The site on the Pap fimbrial major pilin protein of Escherichia coli posed a problem of mixed chemistry. A binder had to cover a short helix, an adjoining loop and nearby strands, where hydrophobic side chains lay among glycines, polar backbone groups and lysines. Substitutions in a nanobody (VHH) were tested against this surface, each variant being built on the best design so far, termed the parent sequence. All structures and outcomes described here were computed, and none was measured.

Target sequence: APTIPQGQGKVTFNGTVVDAPCSISQKSADQSIDFGQLSKSFLEAGGVSKPMDLDIELVNCDITAFKGGNGAKKGTVKLAFTGPIVNGHSDELDTNGGTGTAIVVQGAGKNVVFDGSEGDANTLKDGENVLHYTAVVKKSSAVGAAVTEGAFSAVANFNLTYQ

Starting nanobody sequence: QVQLVESGGGLVQPGGSLRLSCAASGFSFGSPNMALMGWFRQAPGQGLEAVAAINQIIDSTYYADSVKGRFTISRDNSKNTLYLQMNSLRAEDTAVYYCAAFEFVDDDSGGYTEYWGQGTLVTVSS

Folding the sequences together gives this model.
């Protein structure tokens, strides 16, 4: 008779080798933010969720080596965010679920845009660097938007460019 | 003691203007945790309607469709006061107008404390 397994499991080993002055921490490379439950009427009145931290942790940075001695490198990083945008509002990440909501991300007092354009340069140091953002949910600025009960989700990707 | 005090209501003819003021004490509209501050109204026999609001978290303003282009919300943090300029008033703007503020609780609950004024009556009638 064929052997019947009494339990099975899978272990997957993944990783990436990069030629960059820093690594992105595993937690930062694929993070999830749960805004919990939000009041429809509060969002309709222009309210937003409580801001949630969106920290991007860069680790094992060797900025000294990256800059070298020639002065061509600044030792900075710029982020570009991409994702579905609310039409006419590149700083609003459109949500799935038909709830009439959008995500706004802020860094250094400025709204992030999700059209792939690069943000401001961030000066880096050797070791660990944290790029701090916050995210909120608001009523979408789309024409005719209405907040509707239900689950929502959104995905944004980011790319780092070192200089 | 926390207080919101409205003023500036009254009787006005259609097409006229009023400016409502809301003075806060016991807290600051400029507090970093202040999520939303604004004006709400309730007409006789109707539910509460959000009229205009300022969201300082994302530096945005909200207006109900029925008042866009006619009403302007503003604030003066040095006087800890919120304003509503109401122009081109119509009979359907008749309501009790309430000033409100919503401040996030300093914990991880995502909740907020609501502050409400007692309301000021605006009557638009010929």
């Amino acid at each position: 008779a064929p052997t019947i397994p009494q339990g099975q499991g899978k272990v997957t080993f993944n990783g990436t080798v990069v030629d960059a002055p820093c690594s992105i921490s595993q937690k930062s490379a694929d993070q999830s933010i749960d805004f919990g439950q939000l009041s429809k009427s509060f969002l309709e009145a222009g309210g937003v969720s409580k801001p949630m931290d969106l920290d991007i942790e860069l680790v094992n940075c060797d900025i000294t080596a990256f800059k070298g001695g020639n002065g061509a490198k600044k030792g900075t990083v710029k982020l570009a965010f991409t994702g579905p945008i609310v039409n006419g509002h590149s700083d609003e990440l459109d949500t799935n679920g038909g709830t009439g909501t959008a995500i706004v991300v802020q860094g250094a007092g400025k709204n992030v845009v999700f059209d792939g354009s690069e943000g401001d340069a961030n000066t880096l140091k050797d070791g660990e660097n944290v790029l701090h953002y916050t995210a909120v949910v608001k009523k979408s600025s789309a024409v005719g938007a209405a907040v509707t009960e239900g689950a929502f989700s959104a995905v944004a990707n980011f790319n780092l460019t070192y200089q | 003691q926390v207080q919101l005090v409205e003023s500036g209501g009254g009787l006005v003819q259609p097409g006229g203007s009023l400016r409502l003021s809301c003075a806060a004490s016991g807290f600051s509209f400029g507090s970093p945790n202040m999520a939303l501050m604004g004006w709400f109204r309730q007409a006789p026999g109707q539910g509460l309607e959000a009229v205009a609001a300022i969201n300082q978290i994302i530096d945005s303003t909200y207006y109900a469709d029925s008042v866009k282009g006619r009403f302007t919300i503003s604030r003066d943090n040095s006087k800890n006061t919120l304003y509503l300029q109401m122009n081109s008033l119509r009979a359907e703007d008749t309501a009790v107008y309430y000033c409100a503020a919503f401040e996030f609780v300093d914990d991880d609950s995502g909740g907020y404390t609501e502050y409400w004024g007692q309301g000021t009556l605006v009557t638009v009638s010929s």

Residues are numbered sequentially along each chain, not by an antibody scheme. In the starting model, binder L36 in CDR1 lay across target F42, A45, G46 and G47, and framework residues F40 and A50 met target A45. CDR2 covered target E44 to G46, V48, V104 and K138. In CDR3, F102 and Y112 rested against target F42, while F104 lay along target S49 to P51.

## Variant 1: N55A/Y112L

The model suggested that N55A/Y112L did not appreciably affect recognition of the target. Binder A55 still touched target V48 but lacked the asparagine's hydrogen bond to the G46 backbone, and L112 took the tyrosine's place against target F42. Elsewhere, gains such as a salt bridge from binder D108 to target K50 may have offset losses such as binder I57's contact with V48. The parent sequence was retained.

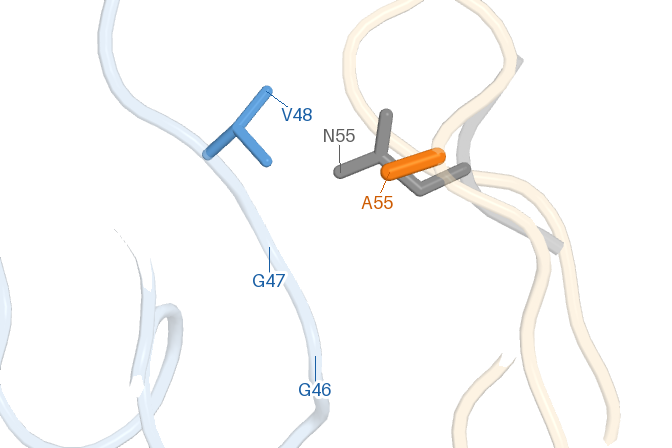
N55A is shown near target G46, G47 and V48, with the old side chain in gray, the new one in orange and target residues in blue. These views use one predicted model apiece and draw its polar contacts as dashes; the text follows the consensus of the predictions, so the two can differ.

## Variant 2: M34L/F104Y

With M34L/F104Y, the predicted hold of the binder on the target loosened. Binder M34 had made no steady target contact, whereas F104 had lain against target S49, K50 and P51. The variant could not be placed reliably, so its contacts offered no explanation and neither substitution could be singled out. Both were discarded.

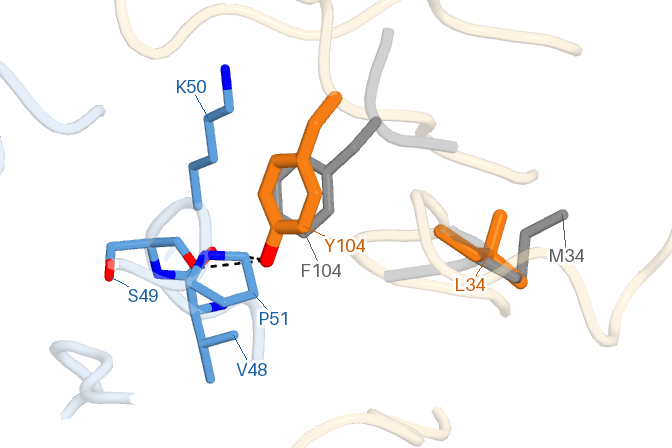
M34L/F104Y is shown with target V48, S49, K50 and P51.

## Variant 3: S60Y

Against the parent sequence, S60Y was predicted to yield a slightly better binder. The serine had no steady partner on the target, but the tyrosine reached target G46 and K138. An aromatic ring can lie against glycine backbone and the aliphatic stem of lysine, and this added packing probably explained the small gain. S60Y was carried forward.

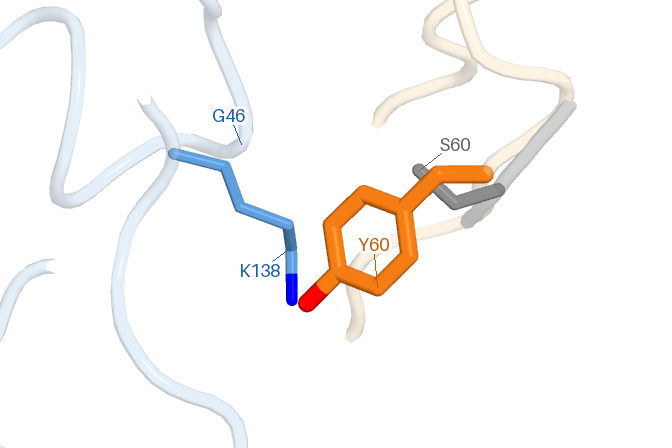
S60Y is shown with target G46 and K138.

## Variant 4: Y62F/S109T

Judged against the parent sequence, the Y62F/S109T variant's modelled hold was neither firmer nor looser. Binder F62 covered target A45 and G46 as the tyrosine had, suggesting that the hydroxyl was dispensable for this packing. Binder position 109 made no steady contact in either form, and binder Y60 lost touch with target G46. Neither substitution was kept.

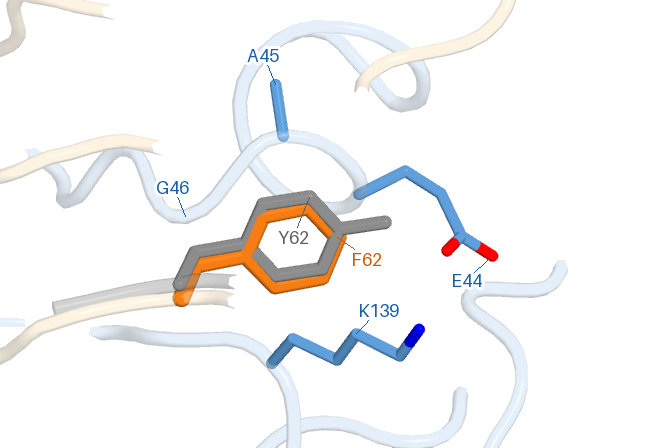
Y62F is shown with target E44, A45, G46 and K139.

## Variant 5: I58L/Y60N

The I58L/Y60N change seemed to do little to predicted binding. Binder L58 kept the isoleucine's contacts with target V48, V104 and K138 and added V136, while binder I57 gained a backbone hydrogen bond to target Q106. However, N60 only grazed target K138 and no longer reached G46, and binder L36 and F40 lost contacts around target A45. These effects may have cancelled, and the parent sequence stood.

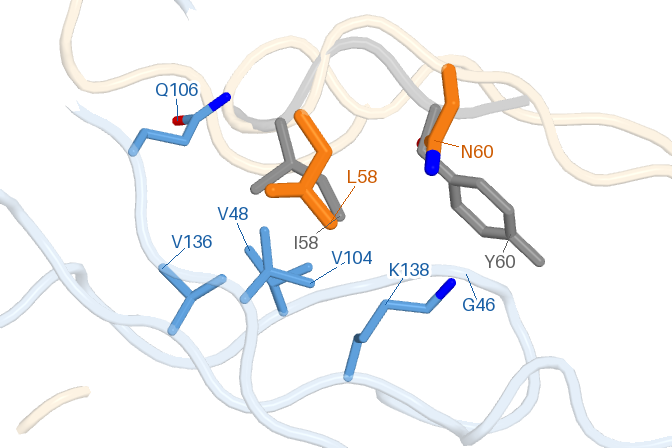
I58L/Y60N is shown with target G46, V48, V104, Q106, V136 and K138.

## Variant 6: T113S

The model indicated that T113S left recognition of the target essentially unaffected. Neither threonine nor serine at this CDR3 position engaged the target steadily. Elsewhere, binder A35 gained contact with target F42 and binder Y60 lost contact with target K138. The substitution was not adopted.

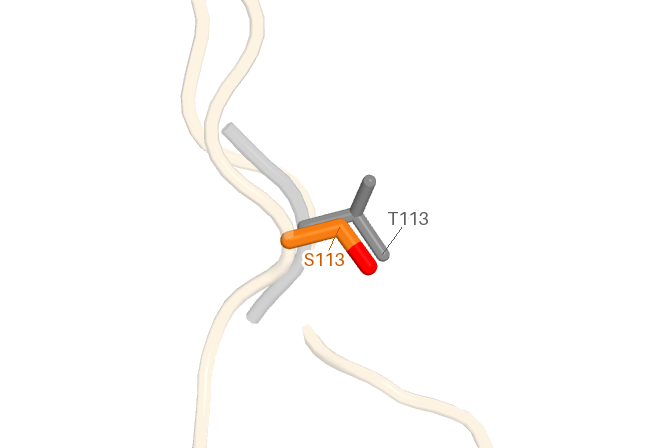
T113S is shown, with no target residue close enough to be drawn.

## Variant 7: F102W/Y112M

With F102W/Y112M, the computed hold on the target was about the same, although the pose shifted. Both new CDR3 side chains still met target F42, and the larger W102 also reached target S39 and S41. Binder F40 and W116 gained contact with S41, but binder L36 withdrew from target A45, G46 and G47. The variant apparently traded one patch of packing for another and was not kept.

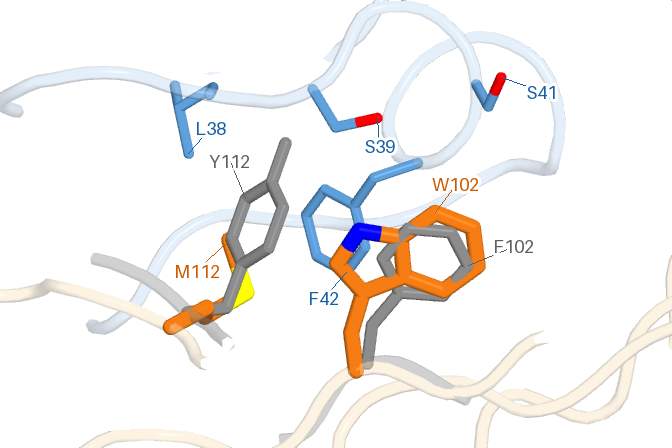
F102W/Y112M is shown with target L38, S39, S41 and F42, with the old binder laid onto the new pose.

## Variant 8: Y62F/G111D

Against the parent sequence, Y62F/G111D was predicted to give a better binder. Binder F62 retained the contacts with target A45 and G46 and added E44, while position 111 in CDR3 had no steady target contact before or after. Because Y62F had been neutral alongside S109T, the gain may have involved G111D, perhaps through reduced loop flexibility, but no variant isolated it. Both substitutions entered the parent sequence.

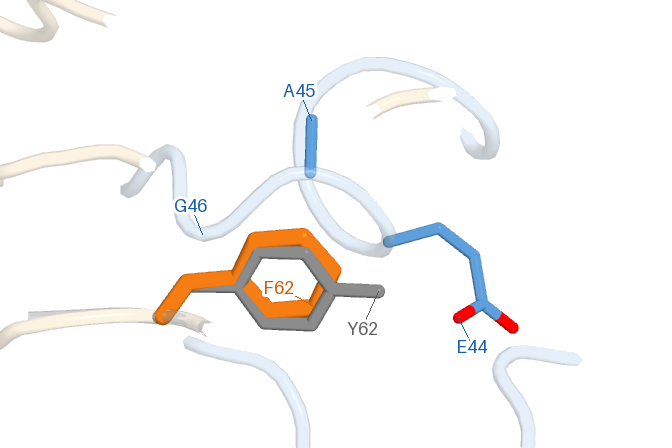
Y62F is shown with target E44, A45 and G46.

## Variant 9: F62Y/F104Y

Compared with the parent sequence, the F62Y/F104Y variant's predicted hold was looser. Binder Y62 touched the same target residues as the phenylalanine. Binder F104 had packed against target S49 and K50, whereas Y104 packed against K50 and hydrogen-bonded to the backbone of V48, S49 and K50. Those bonds may not have repaid the cost of stripping water from the hydroxyl. This reading fitted variant 2, although the reversion at position 62 could also have contributed. The parent sequence was retained.

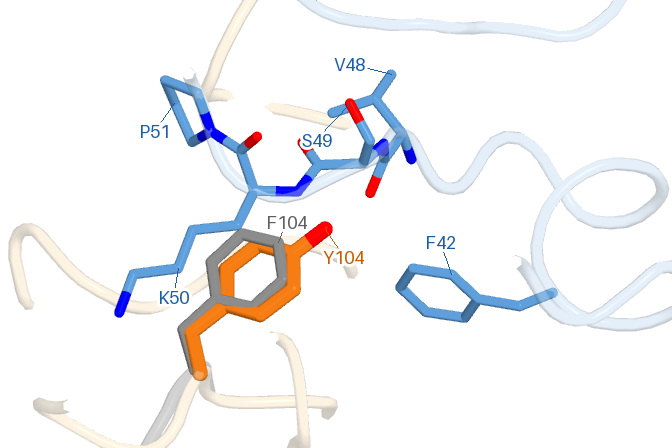
F104Y is shown with target F42, V48, S49, K50 and P51.

## Variant 10: F104D/G110R

The F104D/G110R change appeared to hurt predicted binding. Binder D104 formed a salt bridge with target K50 but lost the ring's contact with S49. Binder G110 had only brushed K50, and R110 instead lay against target G36. Backbone hydrogen bonds between CDR3 and K50 were rearranged, while binder L36 and Y60 lost contact with target A45 and G46, respectively. A surface charge pair may have been a poor replacement for aromatic packing, though the arginine's effect could not be separated. Neither substitution was kept.

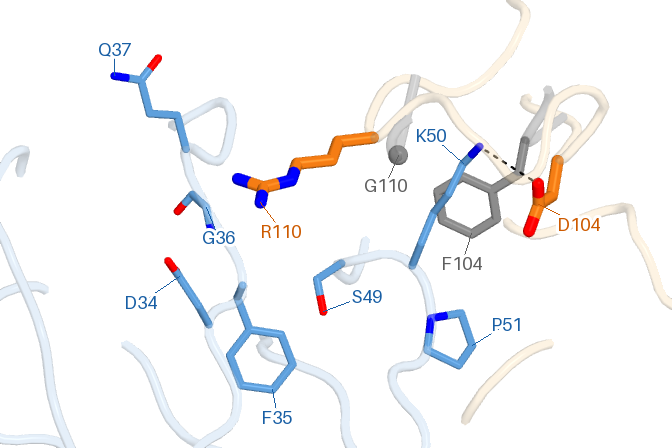
F104D/G110R is shown with target D34 to Q37 and S49 to P51.

## Variant 11: Y60S/F102K

The model suggested that Y60S/F102K severely hindered recognition of the target, and no dependable pose emerged. The pair removed the binder's Y60 ring from target G46 and K138 and its F102 ring from target F42. Since S60Y had brought only a slight gain, placing a charged lysine beside hydrophobic F42 was the likelier cause, although it was not tested alone. The variant was discarded.

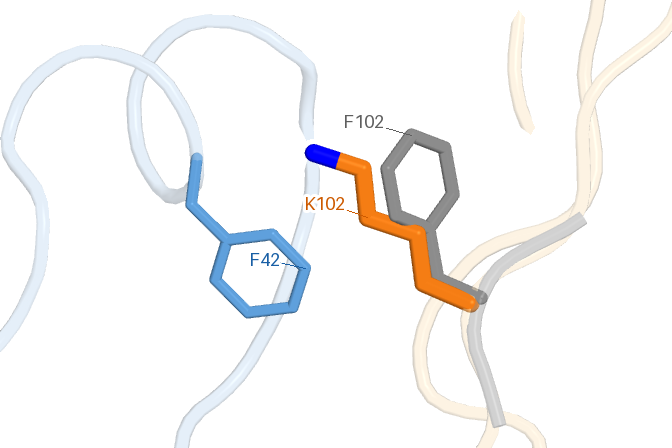
F102K is shown with target F42.

## Variant 12: N55I/F62L

With N55I/F62L, the modelled hold on the target loosened greatly. In the parent sequence, binder N55 had hydrogen-bonded to the target G46 backbone and touched V48, and binder F62 had covered target E44 to G46. The new placement was too uncertain to interpret. Losing the hydrogen bond had been tolerated in variant 1, so the branched bulk of isoleucine or the missing ring at position 62 seemed a more plausible cause. Neither substitution was carried forward.

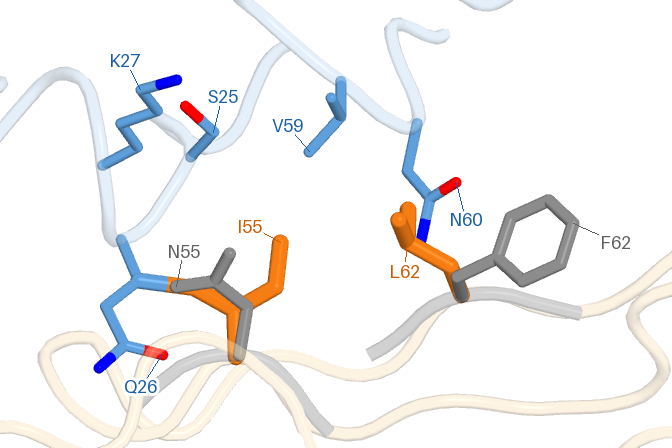
N55I/F62L is shown with target S25, Q26, K27, V59 and N60, with the old binder laid onto the new pose.

## Variant 13: Q56N/T113S

Against the parent sequence, Q56N/T113S was predicted to produce a far better binder. Neither position 56 in CDR2 nor position 113 in CDR3 contacted the target steadily, before or after. Elsewhere, binder A35 gained packing against target F42 and a backbone-to-backbone hydrogen bond with V48, and binder I58 reached target V136. Hydrogen bonds from binder N55 to target G46 and from binder V105 to target K50 disappeared.

The shorter side chains may have let the loops settle differently, but the contacts did not readily explain so large a gain. T113S alone had been neutral on an earlier parent sequence, pointing to Q56N or to a combined effect. Both were carried forward.

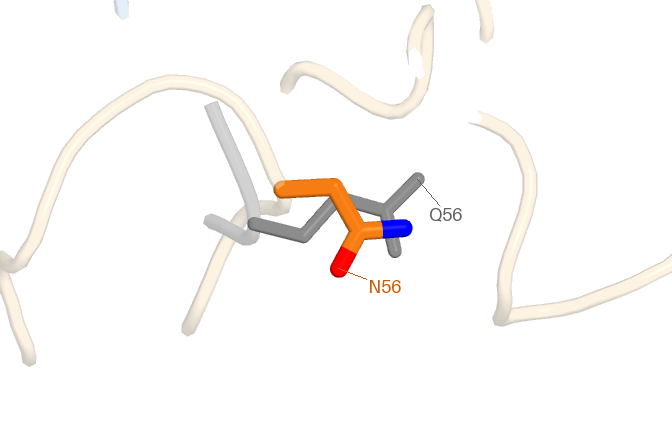
Q56N is shown, with no target residue close enough to be drawn.

## Variant 14: I57L

Judged against the parent sequence, the I57L variant's computed hold was looser. Leucine at this CDR2 position touched target V48 and P51 just as isoleucine had, and binder D108 gained a salt bridge with target K50. The contacts therefore did not explain the decline, though the shape of isoleucine may have fitted this hydrophobic patch more closely. I57 was retained.

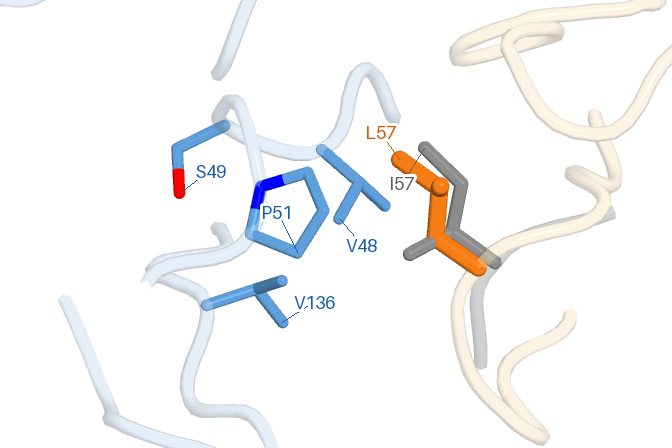
I57L is shown with target V48, S49, P51 and V136.

## Resulting design and preferences of the site

Variant 13 was the best design overall, carrying Q56N/S60Y/Y62F/G111D/T113S relative to the start. It was predicted to bind far better than the starting nanobody, with moderate confidence in the modelled interface.

Final nanobody sequence: QVQLVESGGGLVQPGGSLRLSCAASGFSFGSPNMALMGWFRQAPGQGLEAVAAINNIIDYTFYADSVKGRFTISRDNSKNTLYLQMNSLRAEDTAVYYCAAFEFVDDDSGDYSEYWGQGTLVTVSS

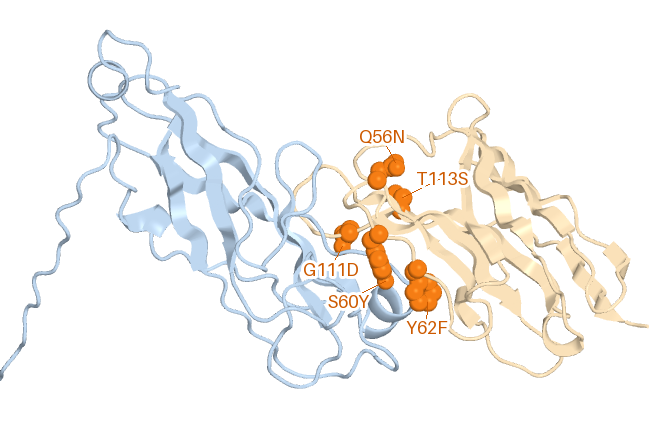
The whole final complex is shown with the target in pale blue, the binder in pale orange and the side chains that differ from the start as orange spheres.

The predictions favored broad hydrophobic and aromatic coverage of the target from F42 to P51. Binder A35, L36, F102 and Y112 surrounded target F42, and binder F40 and A50 met target A45. Tryptophan at binder position 102 and leucine or methionine at 112 were tolerated in paired substitutions. Around target V48 and the neighboring strands, the models favored isoleucine at binder position 57 and accepted isoleucine or leucine at 58 and asparagine or alanine at 55. They also favored rings at binder positions 60 and 62 over target G46, and phenylalanine at 104 along target S49 and K50. Binder N56, D111 and S113 accompanied gains without steady target contacts, so positions outside the interface deserved attention too.

The predictions argued against leucine at binder position 57 and, on evidence from paired substitutions only, against lysine at 102, tyrosine or aspartate at 104, and isoleucine at 55 combined with leucine at 62. Added hydrogen bonds and salt bridges to target K50 did not reliably improve predicted binding, and the models favored keeping the nonpolar packing intact.